A minibinder against a putative membrane protein from Micrococcaceae

The target is a putative membrane protein from Micrococcaceae, or possibly one domain of it: MIRFENSVNVDRDPSTVFNFVVNFETLPKYDRYVISAQRTSTGPIGVGSTWTHTRTQGPQKIVAPIKLTEFDPPRRFVMESRSGGFEVRSTMTFEPSGDRVTKVTEVLEMKTKGLTRLLEPMIKRQVPKQGAEVHKRLKEVIEAHPAS

The starting design is a minibinder of 94 residues: GKDDDEKREEVLAIANFIDFILEQIADDPDDEDDEELLKEILKVLEILAKIVKSNSGSPPPDDDSDDGDDDIDDILDLISYLQRQVISYLARRS

Modelled complex:
């Protein structure tokens, strides 16, 4: 089990930030490696909601599901995905951090299995860099929209 | 469960992830620890090549099957390509 934590402050209230992030169709707007993401379940977003997303990984495209396993708006959700031979769990929390500012924290947990354990040194080095970029971009994208 | 199919998928996933890492190294010329990362990548690629060759052990010369030599050769070609890329990157940094 490999675990990473990233945090960023977004100058918007927690409900605004939460509602943007929990809709995983927004992933391509702030994760440059995600080409597309589409909702696959029906009904209001909640526990059990699913999406499918397509990522680039070198010359390959990887299609992976996203499943929402915990949903506590506007404070917290958990999603799970199997991507590129890894099992990934992302725990996202959204805490007030002053007036109309939200501290977004992601705890990313990755399970390697079998031969993918060989990648652990690379994962430990590179995944935090990608996560930091994604969170910086998330802040920029949300803050570029007018405050509702 | 097809253990051989799962191992081939794991090897391919690892090789593709390495290709992705090499693209990041080329796009972001941060020299910190890249040489050590490239050396670790080279070690992993050698391990993968041995695993692929060992699992293909004594395949029959008959190539009329979906577990056939074409898939193994494609994986080995990808590994060889990545090895050449790593060696090239290491040569440019020394």
């Amino acid at each position: 089990m490999i675990r990473f934590e990233n945090s960023v402050n977004v100058d918007r209230d927690p409900s605004t930030v939460f509602n943007f992030v929990v809709n995983f169709e927004t992933l391509p707007k702030y994760d440059r490696y995600v080409i597309s993401a589409q909702r696959t379940s029906t009904g209001p977003i909640g526990v059990g909601s699913t999406w499918t997303h397509t990522r680039t990984q070198g010359p390959q495209k990887i299609v992976a599901p996203i499943k929402l396993t915990e949903f506590d708006p506007p404070r917290r959700f958990v999603m799970e995905s199997r991507s590129g031979g890894f099992e990934v769990r992302s725990t996202m929390t959204f805490e007030p951090s002053g007036d109309r500012v939200t501290k977004v924290t992601e705890v990313l947990e990755m399970k390697t299995k079998g031969l993918t354990r060989l990648l652990e040194p690379m994962i430990k080095r590179q995944v935090p860099k990608q996560g930091a970029e994604v969170h910086k971009r998330l802040k920029e994208v949300i803050e570029a929209h007018p405050a509702s | 469960g097809k253990d051989d199919d799962e191992k081939r998928e794991e090897v391919l996933a690892i090789a593709n992830f390495i290709d992705f890492i090499l693209e990041q190294i080329a796009d972001d010329p941060d020299d910190e620890d890249d040489e050590e990362l490239l050396k670790e990548i080279l070690k992993v690629l050698e391990i993968l090549a041995k695993i692929v060759k060992s699992n293909s052990g004594s395949p029959p010369p008959d190539d009329d099957s979906d577990d056939g030599d074409d898939d193994i050769d494609d994986i080995l070609d990808l590994i060889s390509y990545l090895q050449r890329q790593v060696i090239s990157y290491l040569a440019r940094r020394s």

The site centres on a helical stretch of the target, where nonpolar L115, L118, L119, M122 and I123 give way to polar R125, Q126, K129 and Q130. The binder's first helix lies along this stretch and also reaches target Y33, Q57, P59 and Q60, while its second helix covers target L115, L118, M122 and R125. All structures and outcomes described here are computed rather than measured.

The replacement I18W, in the binder's first helix, greatly weakens predicted binding. The isoleucine rests against target L119 and M122, whereas the tryptophan variant cannot be placed reliably on the target. The indole is probably too bulky for this space, and the starting sequence remains the working design.

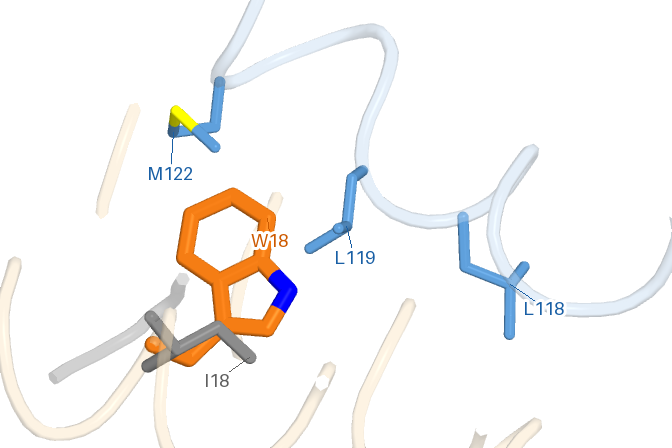
Binder I18W beside target L118, L119 and M122, with the old side chain gray, the new one orange and target residues blue. Here and below, any dashes link polar atoms that lie close in one sampled model; the description keeps to bonds found in a majority of the models.

For predicted binding, the pair I14W and F20N is harmful. Binder I14 ordinarily meets target L115, T116 and L119, and F20 meets target Y33, Q57 and Q130. The variant has no dependable binding geometry, which could reflect crowding at position 14, loss of the ring at position 20, or both.

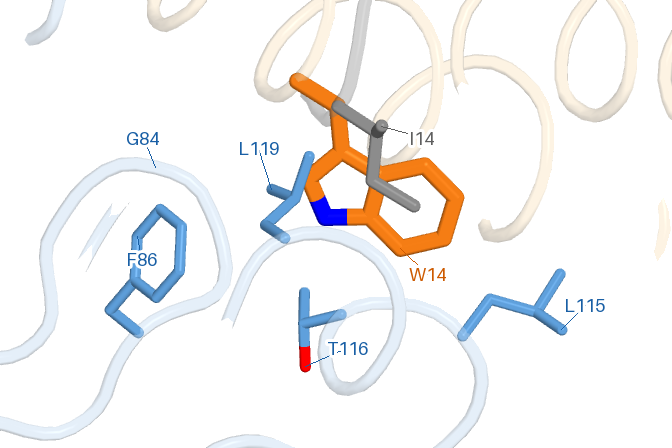
Binder I14W with target F86, L115, T116 and L119.

Judged against the working design, the variant with E10F and F20L has a far looser modelled hold. It alters both the glutamate lying against target L115 and the ring beside target Y33. No trustworthy arrangement of the complex emerges, and neither replacement can be blamed separately.

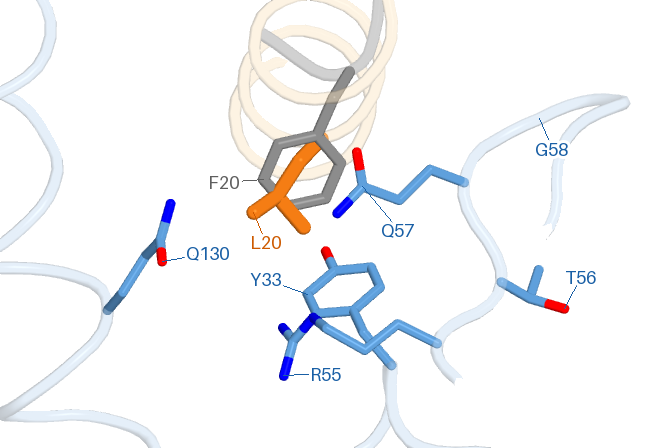
Binder F20L with target Y33, Q57, G58 and Q130.

A variant combining A13T and D33E is expected to bind about as well as the working design. Binder A13 only grazes target Q57 and G85, while threonine settles against G84. In the second helix, position 33 trades a backbone hydrogen bond to target R125 for a salt bridge with K129. The exchanges may offset each other, and neither is kept.

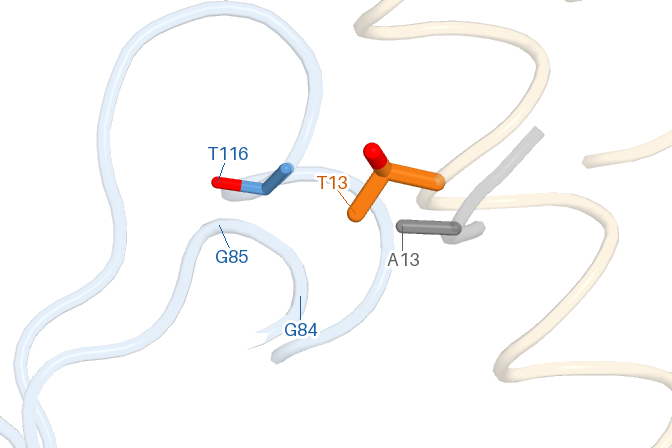
Binder A13T with target G84, G85 and T116.

For F17Y, the prediction is favorable, and this variant becomes the working design. Tyrosine preserves the ring's contacts with target F86, L119 and I123, though here it loses Q57. Its hydroxyl might suit the border of a nonpolar patch, but no new hydrogen bond appears to explain the gain.

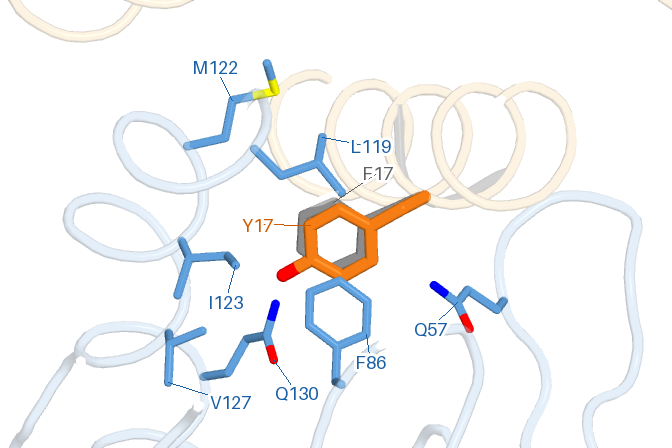
Binder F17Y with target Q57, F86, L119 and I123.

Introducing F20I gives looser predicted binding. Isoleucine still touches target Y33 and Q57 but no longer reaches Q130, and target M122 exchanges binder I18 for I21 as a neighbour. A short, branched side chain apparently cannot span the surface that the flat ring covers, so F20 stays.

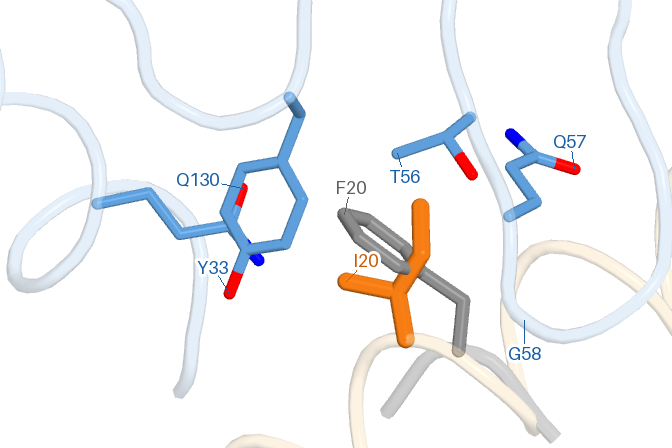
Binder F20I with target Y33, Q57 and Q130.

Together, Q24N and E36A strengthen predicted binding, and both are carried forward. Binder Q24 hydrogen bonds to target Q126 and Q130; the shorter asparagine keeps the bond to Q126 and lies against that residue. Alanine at 36 gives up only a marginal contact with target R125. Elsewhere, binder Y17 and I21 gain contact with target M122 as V44 loses it, and binder D28 forms a backbone hydrogen bond to R125. The first helix may sit more snugly, although the credit cannot be divided between the replacements.

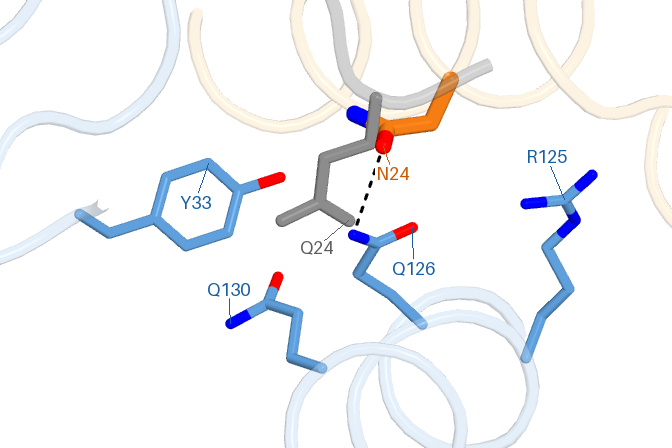
Binder Q24N with target Y33, R125, Q126 and Q130.

The combination of I21V and D27E is computed to benefit binding, and both enter the working design. Valine retains the isoleucine's contacts with target M122 and Q126. Glutamate at 27 just brushes target R32, where aspartate had no stable partner. A longer reach toward that positive charge could help, but these small differences do not clearly account for the improvement.

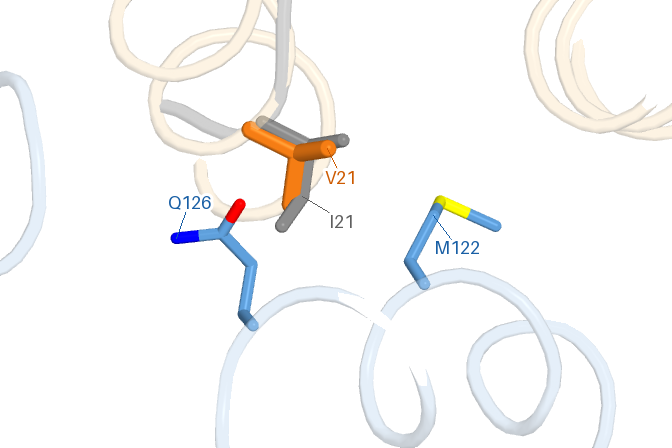
Binder I21V with target M122 and Q126.

With L12K and L37Q, the modelled hold is looser than that of the working design. Position 12 makes no lasting target contact in either form. Binder L37, in the second helix, lies across target P121, M122 and R125, and glutamine retains only R125. Binder N24 also loses target Y33 and Q126, although N16 gains a hydrogen bond to target Q60. Lost nonpolar packing is a plausible cause.

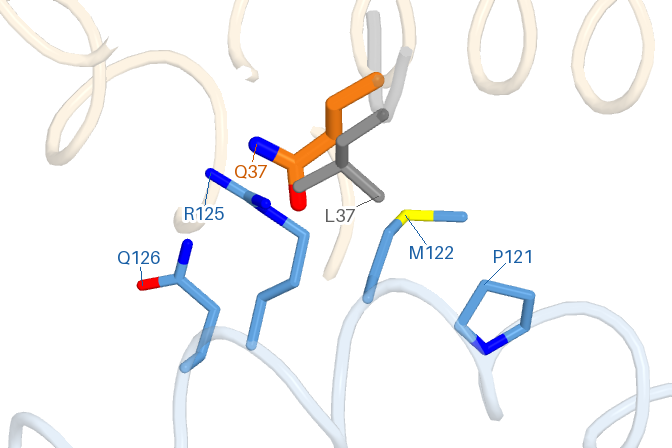
Binder L37Q with target P121, M122, R125 and Q126.

Relative to the working design, Y17K with L37Q is predicted to bind far worse. Lysine at 17 touches target Q57, F86 and L119 but gives up M122 and I123, while glutamine at 37 again leaves target P121 and M122. Both helices thus lose contact with the same methionine, and a charge beside nonpolar residues probably adds a desolvation cost.

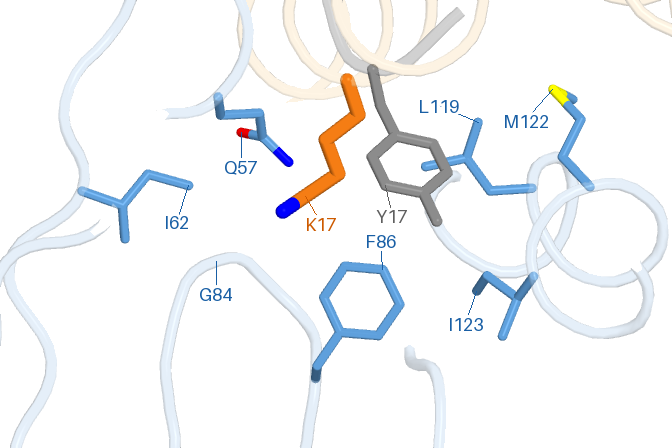
Binder Y17K with target Q57, F86, L119, M122 and I123.

For L37Q alone, the computed effect is unfavorable. A new hydrogen bond to target Q126 seems not to repay the lost packing against P121 and M122, and binder I25 and D34 both disengage from target R125. The decline is smaller than with Y17K included, which suggests that the lysine carries a penalty of its own.

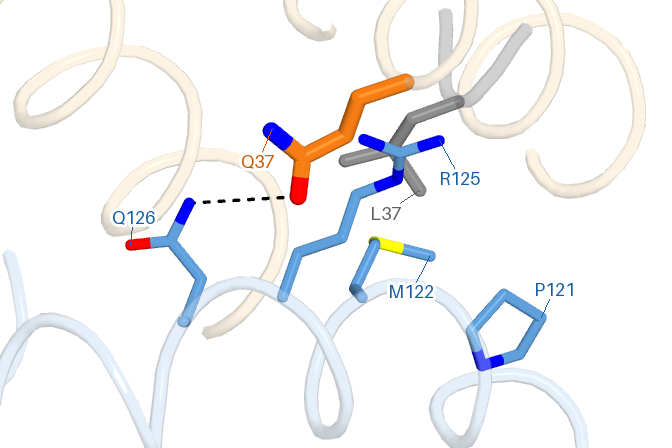
Binder L37Q beside target P121, M122, R125 and Q126.

If I41L is introduced, predicted binding loosens. Either isomer touches target M122 from the second helix, and binder N16 even gains a hydrogen bond to target Q60. The contacts leave this result unexplained, though the position of the branch may affect the fit.

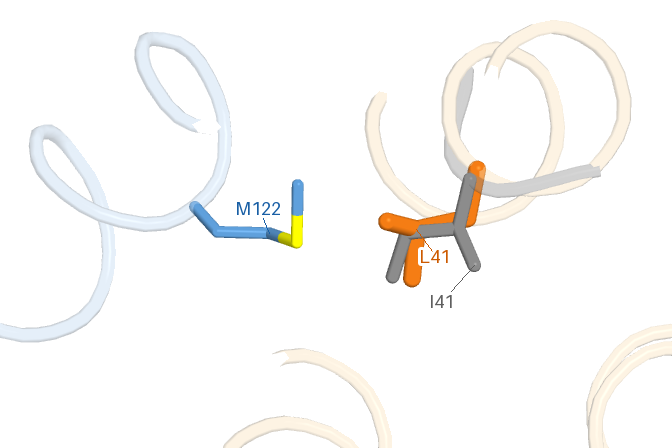
Binder I41L with target M122.

Making A13D and I41M together leaves predicted binding about where it is, and neither is adopted. Position 13 has no steady partner before or after, and methionine at 41 maintains the contact with target M122. Binder Y17 and F20 now reach target Q126, and binder E40 reaches P121, without net benefit. Flexible methionine may adapt where leucine does not, although compensation by A13D cannot be excluded.

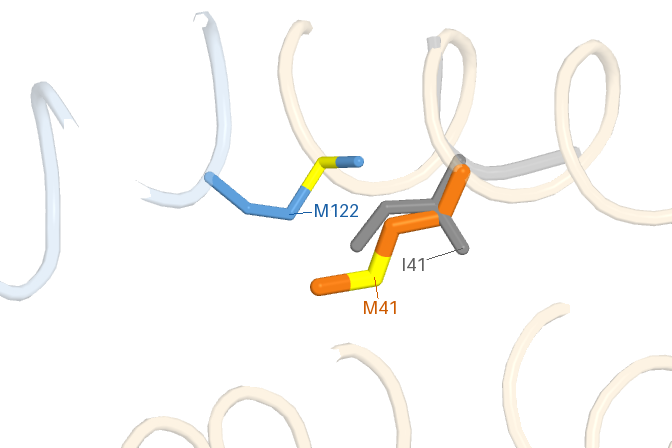
Binder I41M with target M122.

Pairing E10T with I25E is predicted to harm binding. Threonine still touches target L115 but lacks the hydrogen bond that E10 makes to its backbone. Glutamate at 25 stays against target R125 and adds a salt bridge to it, as does binder D31. Meanwhile, binder D28 loses its bridge to target K129, and N24 its bond to target Y33. The new ion pairs appear not to cover these losses, whichever replacement is responsible.

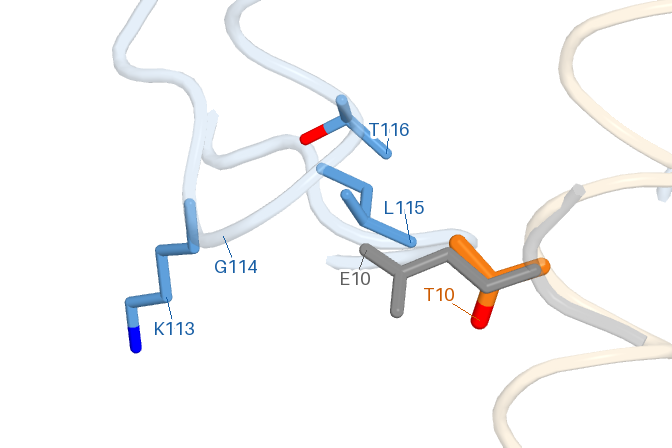
Binder E10T with target K113, G114, L115 and T116.

Against the working design, the variant with I18V and L37Q has a much looser expected hold. Valine at 18 still meets target M122, while glutamine at 37 keeps only R125, and binder N24 loses target Y33 and Q126. The drop exceeds that of L37Q alone, suggesting that isoleucine's extra carbon at 18 matters, at least in this background.

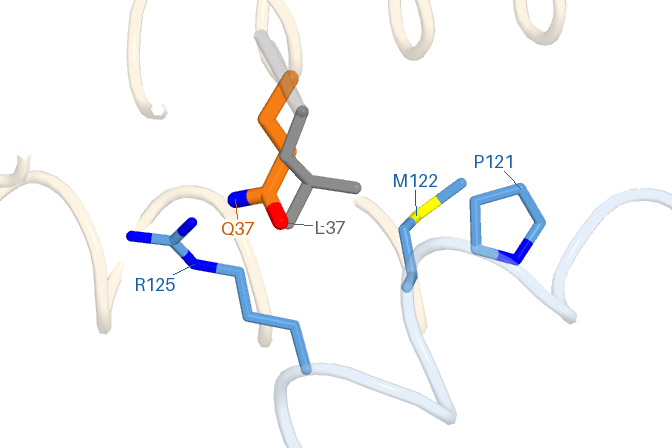
Binder L37Q with target P121, M122 and R125.

The best design overall carries F17Y, I21V, Q24N, D27E and E36A. It is predicted to bind far better than the starting design, and its interface is modelled with confidence.

Its sequence is: GKDDDEKREEVLAIANYIDFVLENIAEDPDDEDDEALLKEILKVLEILAKIVKSNSGSPPPDDDSDDGDDDIDDILDLISYLQRQVISYLARRS

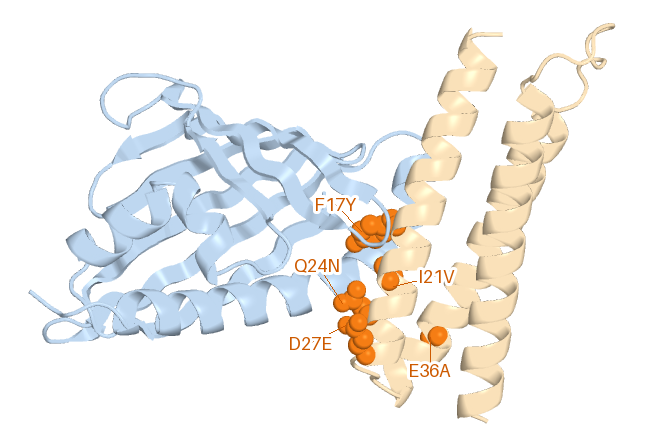
The final complex, with the target pale blue, the binder pale orange and side chains that differ from the start as orange spheres.

The predictions favor a binder that covers the target's nonpolar stretch with closely fitted side chains: I14 on target L115 and L119, tyrosine at 17 over L119, M122 and I123, and I18, L37 and I41 around M122. Methionine appears tolerable at binder position 41, and phenylalanine at 20 spans target Y33, Q57 and Q130. Valine at 21 and asparagine at 24 suit the region of target Q126, though each is tested only alongside another replacement. At the edges, the favored design keeps binder E10 bonded to the backbone of target L115, D28 paired with target K129, and D34 with target R125.

In the binder, the predictions argue against tryptophan at 18, isoleucine at 20, glutamine at 37 and leucine at 41, and less directly against lysine at 17 and valine at 18. They give no support to adding a hydrogen bond or salt bridge at the expense of the packing around target M122.